The starting design is a 94-residue minibinder that lays a sheet of strands across two helices of its target, a YqgF/RNase H-like domain-containing protein from the bacterial candidate phyla.

Target sequence: MTVVLGIDWGSRMLGLAKVSLKENVIFPIGYLQNDGDLYFTLAGIIAQEKISQIVVGLPNKELAIQEKIQAFVKKLQMFVEIPVEYVGEDYTSVEAGAMLSEIQKDGTAYKKTLAKDTVAAMKILERWMMAN

Starting binder sequence: MKVKVKLDGDKLDVYVESLDLSFSVDLKDYLEKPVELADFVIKANGEEIKVKILQVNPDEIKVIFKMKKSGDENLFVVVKINKKTREVKYKAVN

Co-folded model of the target and the binder:
């Protein structure tokens, strides 16, 4: 019913995950290059996944990065007209690192790298869900 | 940055003033039926224009155009069309 997109913004890459609030199950989507096709590609993903709300990680201490993330959101909203919320990211980074340590015992290196970016987005959604 | 967009029948005509660039897309199939996702390229004046067509809700589609502005900079034109009223809203995004 309501599907929420979690975004871990980076200057090179964005991590993407989703959660259906009906099922409360977080799914990885993957990652995107932060390049000239970003908004074009992201608008397609948002439509295909029927995203109705977006949550973006926002680091509490790094003002220059905060400004870039806010500029990203402002520009994204020129392409899609859905609400965006922010979640503090400092705790998400620590939690993502711990998760990757456990996965490394069971998985391959290149899949773990992809999971790292996506895991950060999944943790953003987990934090947002706990606060709501 | 100024654009002119017109829906003439089922044909969407776009003029990008700053680039002196004109192009058109036939929207007949997308105005008559639900859109899953359409993603394709057209050419105008030797330039590639990427096109994405999306269903916003049962009555609205969105058409997004991506083209080069200069160097590594891109220009986007975002068009929203009501399928019943044929009302067109549009904007340019840098």
């Amino acid at each position: 019913m309501t599907v929420v997109l979690g975004i871990d913004w980076g200057s090179r890459m964005l991590g993407l995950a989703k959660v259906s609030l009906k099922e409360n199950v977080i799914f990885p989507i993957g990652y995107l290059q932060n390049d000239g096709d970003l908004y074009f590609t992201l608008a397609g993903i948002i439509a295909q996944e029927k995203i109705s709300q977006i949550v973006v990680g926002l680091p509490n201490k790094e003002l220059a990065i905060q400004e870039k993330i806010q500029a990203f959101v402002k520009k994204l909203q020129m392409f899609v007209e859905i609400p965006v919320e922010y979640v503090g990211e400092d705790y998400t980074s620590v939690e993502a690192g711990a998760m990757l340590s456990e996965i490394q015992k069971d998985g391959t290196a290149y899949k773990k790298t992809l999971a790292k970016d996506t895991v950060a987005a999944m943790k953003i959604l987990e934090r947002w869900m706990m606060a709501n | 940055m100024k654009v002119k967009v017109k829906l003439d029948g089922d044909k969407l005509d776009v003029y990008v003033e700053s680039l002196d660039l004109s192009f058109s897309v036939d929207l007949k199939d997308y105005l008559e039926k639900p859109v899953e996702l359409a993603d394709f390229v057209i050419k105008a004046n030797g330039e590639e224009i990427k096109v994405k067509i999306l269903q916003v809700n049962p009555d609205e589609i969105k058409v997004i155009f991506k083209m080069k502005k200069s160097g590594d900079e891109n220009l986007f034109v975002v068009v929203k069309i009501n399928k019943k009223t044929r009302e067109v809203k549009y904007k340019a995004v840098n």

All structures and outcomes here are computed predictions, not measurements.

At the center of the interface, binder Ile64 and Phe76 rest against target Phe40 and Phe79. Binder Leu54 and Val93 extend this nonpolar patch, while binder lysines around it form salt bridges with target Asp37 and Glu81. Each variant edits the current lead, the best design so far.

## Variant 1: Lys62Trp

Predicted affinity for Lys62Trp is severely compromised. Binder Lys62 donates a hydrogen bond to the backbone of target Phe79, whereas the tryptophan cannot be placed reliably. Its large ring may not fit where a slender polar chain does.

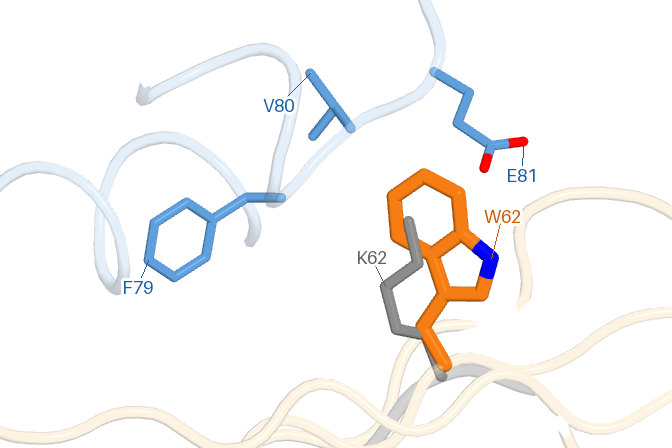
Lys62Trp is shown near target Phe79, Val80 and Glu81, with the old side chain gray, the new one orange and target residues blue. Each close-up shows one of several predicted models, with close polar atoms joined by dashes; only those that persist from model to model count as bonds in the text.

## Variant 2: Leu37Val

With Leu37Val, the binder is predicted to hold more tightly, and this variant becomes the current lead. Both side chains reach from a binder loop to target Gln48. The shorter valine may settle there more easily, but the unchanged contact does not explain the gain.

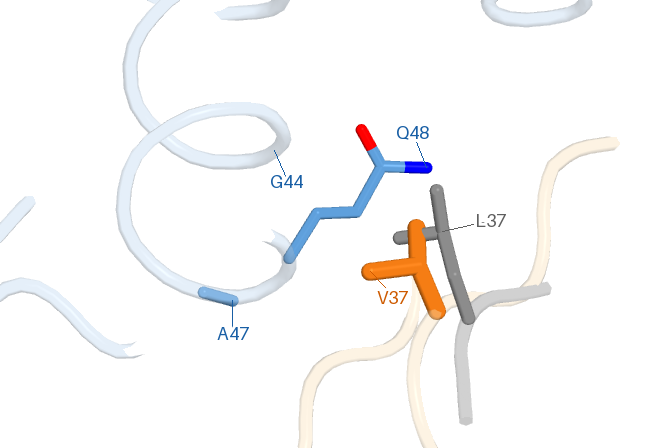
Leu37Val is shown near target Gly44, Ala47 and Gln48, with the old binder laid onto the new pose.

## Variant 3: Leu54Glu

For Leu54Glu, computed binding is greatly weakened relative to the current lead. Binder Leu54 covers target Ala43 and Ala47, while glutamate reaches only Ala47. The alanines offer a carboxylate no partner, so it probably sheds water without compensation.

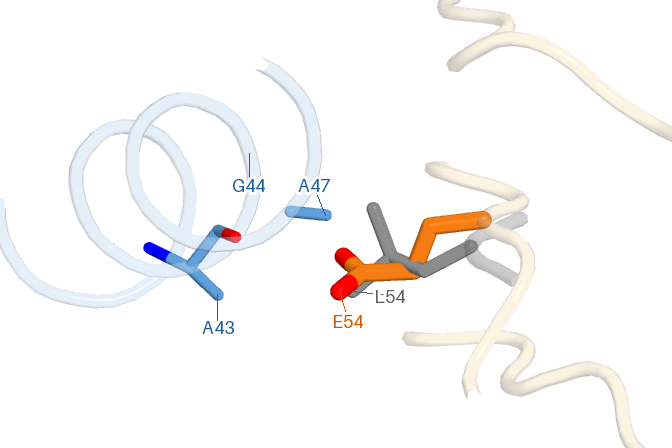
Leu54Glu is shown with target Ala43, Gly44 and Ala47.

## Variant 4: Asn74Ser

Predicted affinity for Asn74Ser is essentially unaltered, so the edit is not kept. In the current lead, binder Asn74 only grazes target Gly36, and serine makes no lasting contact. Binder Lys66 gains a hydrogen bond to the Gly36 backbone, with no evident net benefit.

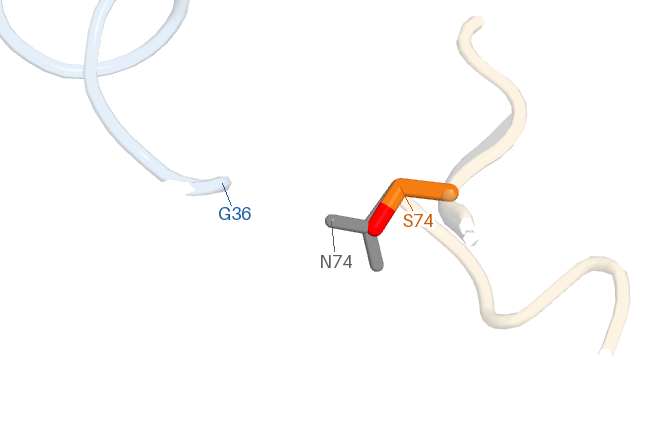
Asn74Ser is shown with target Gly36.

## Variant 5: Leu54Ile

Leu54Ile is expected to bind on par with the current lead, which stays in place. Isoleucine preserves the packing against target Ala43 and Ala47, although binder Phe76 loses contact with target Phe40. Set beside the glutamate result, this suggests that nonpolar character matters more here than exact branching.

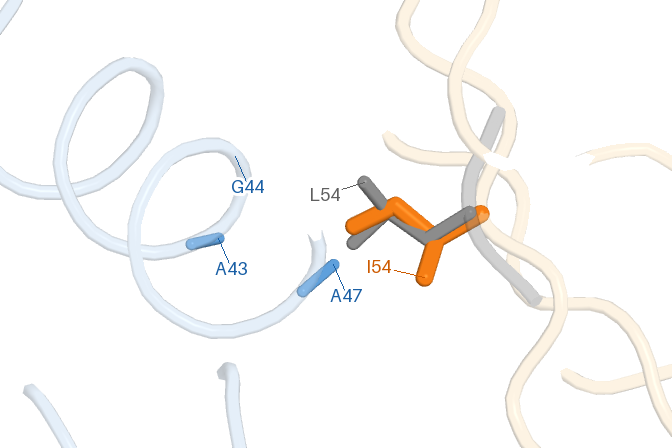
Leu54Ile is shown with target Ala43, Gly44 and Ala47.

## Variant 6: Val93Glu

Val93Glu sharply weakens modelled binding relative to the current lead. Binder Val93 nestles among target Lys75, Met78 and Phe79, and glutamate retains only Met78. A nearby lysine might seem to invite an acid, but its long hydrocarbon stem is also a packing surface, and no salt bridge appears.

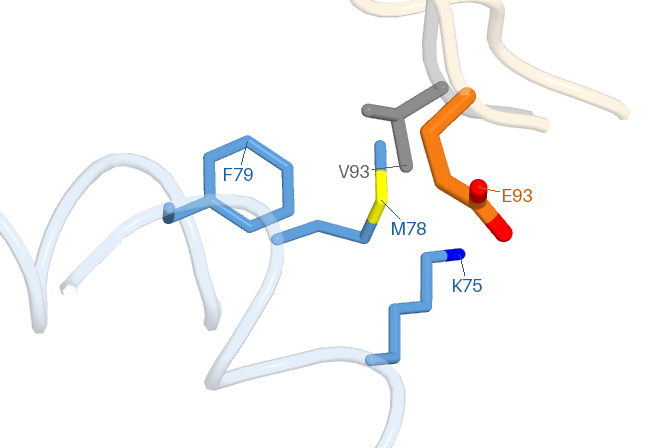
Val93Glu is shown with target Lys75, Met78 and Phe79.

## Variant 7: Ile64Phe

Predicted affinity for Ile64Phe is heavily compromised. Like isoleucine, the new ring touches target Phe40 and Phe79. It also reaches target Ala43, and binder Lys66 gains a hydrogen bond to the backbone of target Gly36. These additions do not explain the loss, though the rigid ring may strain an already filled center.

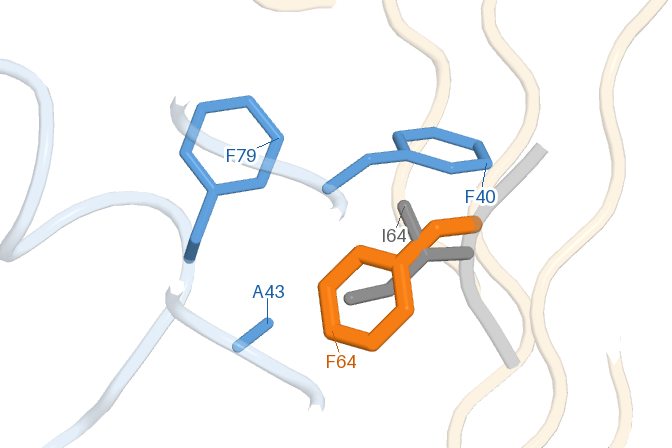
Ile64Phe is shown with target Phe40, Ala43 and Phe79.

## Variant 8: Val93Gln

With Val93Gln, the binder is expected to hold far more loosely than the current lead. Glutamine keeps target Met78 and Phe79 but loses Lys75. Because it is neutral, charge alone is unlikely to explain the glutamate result. Added length or polarity could account for both.

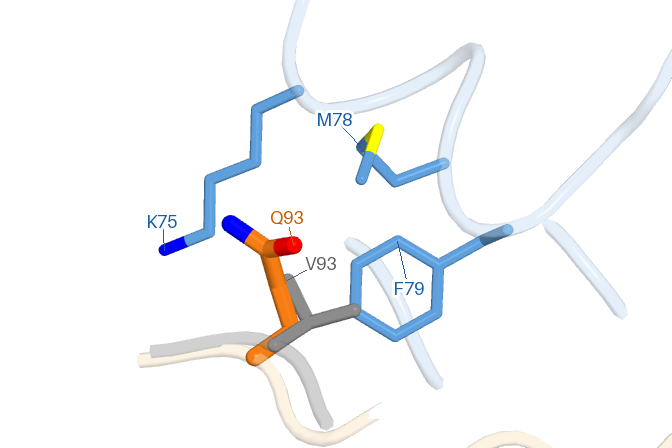
Val93Gln is shown with target Lys75, Met78 and Phe79.

## Variant 9: Lys52Arg

For Lys52Arg, computed binding is much weaker than in the current lead. Binder Lys52 lies across target Phe40 and Gly44. Arginine stays on Phe40 and adds a hydrogen bond to its backbone, but leaves Gly44. Glycine allows a close approach to a helix, which may suit lysine better than arginine's broad tip.

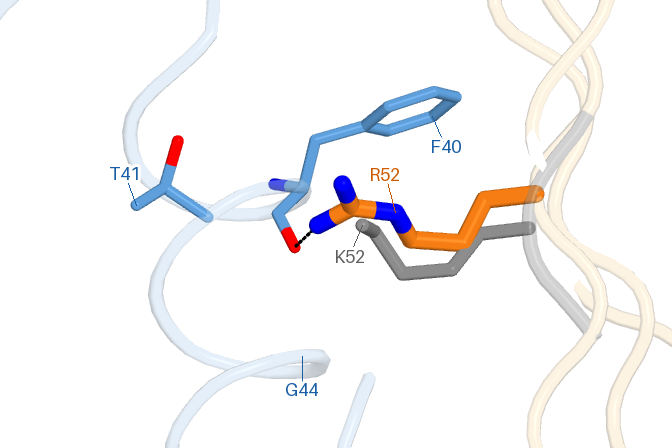
Lys52Arg is shown with target Phe40, Thr41 and Gly44.

## Variant 10: Lys50Glu

Predicted affinity for Lys50Glu falls steeply. Binder position 50 still touches target Phe40, but its salt bridge with target Asp37 is gone, and the two acids probably repel. New contacts elsewhere do not compensate: binder Glu36 pairs with the target's own Lys50, and binder Val37 reaches target Ala47.

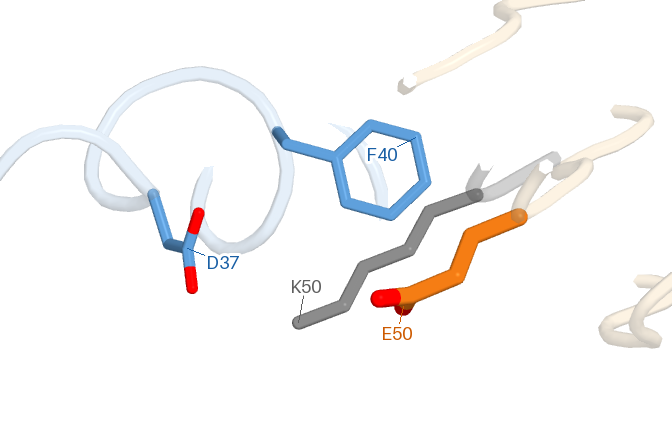
Binder Lys50Glu is shown with target Asp37 and Phe40.

## Variant 11: Lys52Ile

Lys52Ile is modelled as a far looser binder than the current lead. Like arginine, isoleucine keeps target Phe40 and loses Gly44, again suggesting that lysine's shape matters.

The effects also spread. Binder Lys50 loses its salt bridge to target Asp37, binder Leu54 leaves target Ala43, and binder Val37 shifts from target Gln48 to Ala47. A new hydrogen bond from binder Asn74 to Asp37 does not offset the damage.

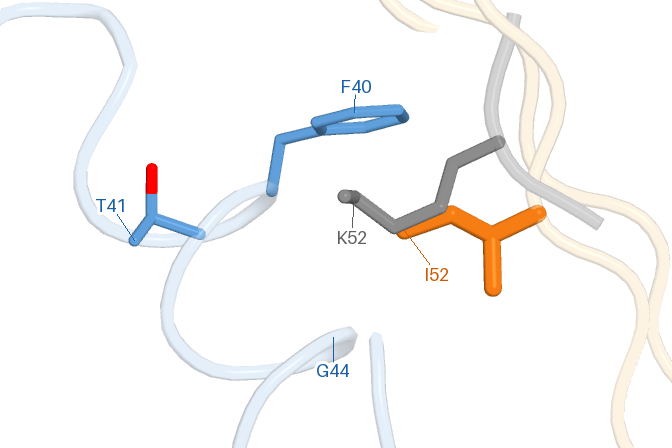
Lys52Ile is shown with target Phe40, Thr41 and Gly44.

## Variant 12: Ile64Trp

Ile64Trp greatly weakens computed binding relative to the current lead. Isoleucine fits against target Phe40 and Phe79, but no dependable placement emerges for tryptophan. Together with the phenylalanine result, this suggests too little room for an aromatic ring.

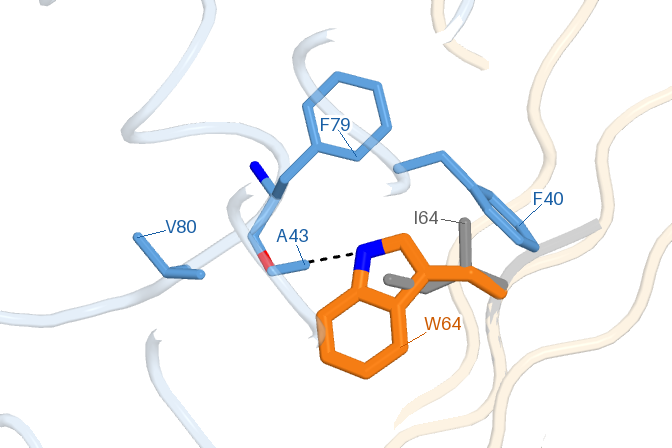
Ile64Trp is shown with target Phe40, Ala43, Phe79 and Val80.

## Variant 13: Ala92Leu

Predicted affinity for Ala92Leu is about the same, and alanine stays. Either residue merely brushes target Met78. Side chains alternate faces along a strand, so with binder Val93 facing the target, position 92 probably points away.

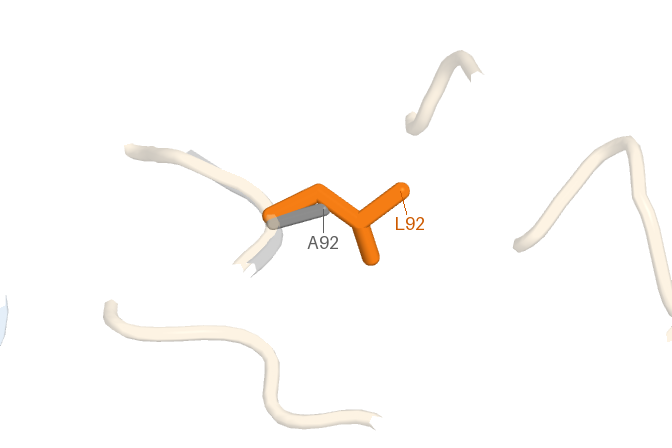
Ala92Leu is shown with no target residue close enough to draw.

## Variant 14: Lys62Asn

Lys62Asn is predicted to bind more tightly than the current lead and is carried forward alongside Leu37Val. Asparagine keeps the hydrogen bond to the backbone of target Phe79, while giving up the salt bridge that Lys62 makes with target Glu81 in the outgoing lead.

Elsewhere, binder Val37 gains target Ala47 and binder Val56 gains target Ile82. Binder Lys50 loses its salt bridge to target Asp37, and binder Lys91 its hydrogen bond to the backbone of target Met78. A compact donor, unlike bulky tryptophan, may let the sheet settle into packing that outweighs these losses.

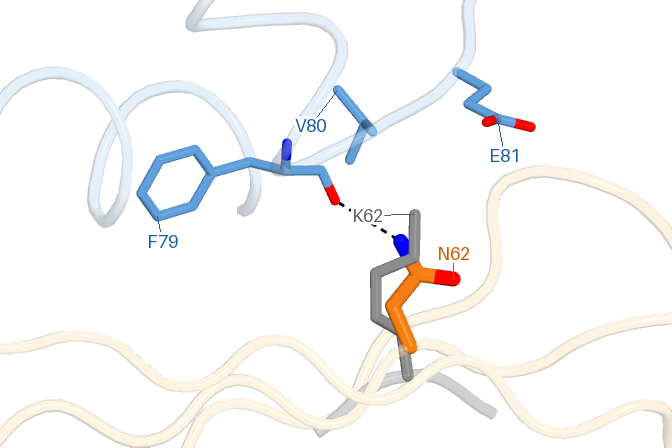
Lys62Asn is shown with target Phe79, Val80 and Glu81.

## Variant 15: Asp39Glu

For Asp39Glu, computed binding is effectively unchanged, and the current lead stands. Binder Asp39 has no consistent target contact, and the longer glutamate just skims target Phe40. Binder Asn74 gains a hydrogen bond to target Asp37, apparently worth little at this edge.

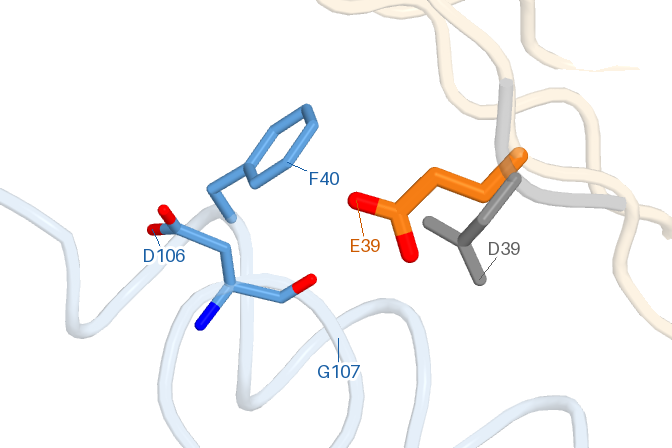
Asp39Glu is shown with target Phe40, Asp106 and Gly107.

## Variant 16: Val93Ile

Predicted affinity for Val93Ile is compromised, though less severely than with the polar replacements. Isoleucine holds target Met78 and Phe79 but, like glutamate and glutamine, loses Lys75. Nonpolar character seems to help, yet even one extra carbon may disturb the fit.

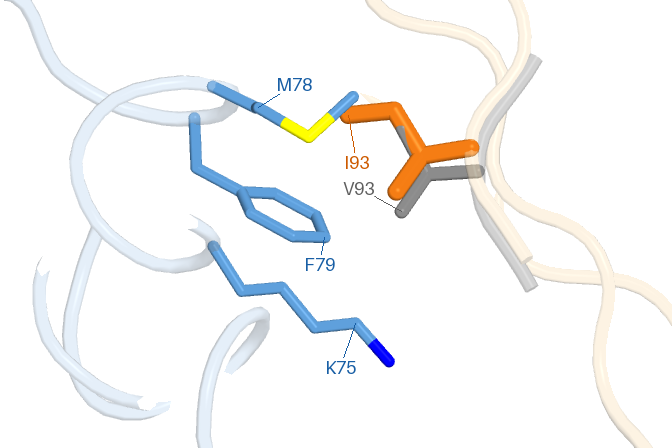
Val93Ile is shown with target Lys75, Met78 and Phe79.

## The resulting design

The best design is Leu37Val+Lys62Asn, predicted to bind far better than the start, with a confidently modelled interface.

Final binder sequence: MKVKVKLDGDKLDVYVESLDLSFSVDLKDYLEKPVEVADFVIKANGEEIKVKILQVNPDEINVIFKMKKSGDENLFVVVKINKKTREVKYKAVN

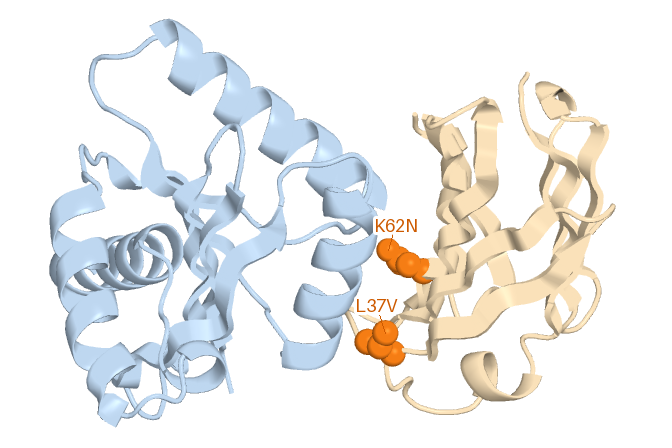
The whole final complex is shown with the target pale blue, the binder pale orange and the side chains of Leu37Val+Lys62Asn as orange spheres.

## What this target wants

The predictions favor a closely fitted nonpolar center, with binder Ile64, Phe76 and Val78 covering the patch formed by target Phe40 and Phe79. Around it, they favor leucine or isoleucine at binder position 54, valine at 37 and 93, and lysine at 52, lying over target Gly44.

At the rim, they favor a compact hydrogen bond donor at binder position 62 for the backbone of target Phe79. Binder Lys66 and Lys80 retain salt bridges to target Asp37 and Glu81, although no variant tests them.

The binder edits to avoid are aromatic rings at 64, tryptophan at 62, glutamate at 50 or 54, arginine or isoleucine at 52, and side chains larger than valine at 93. On this surface, predicted binding appears to depend more on fit than on added contacts.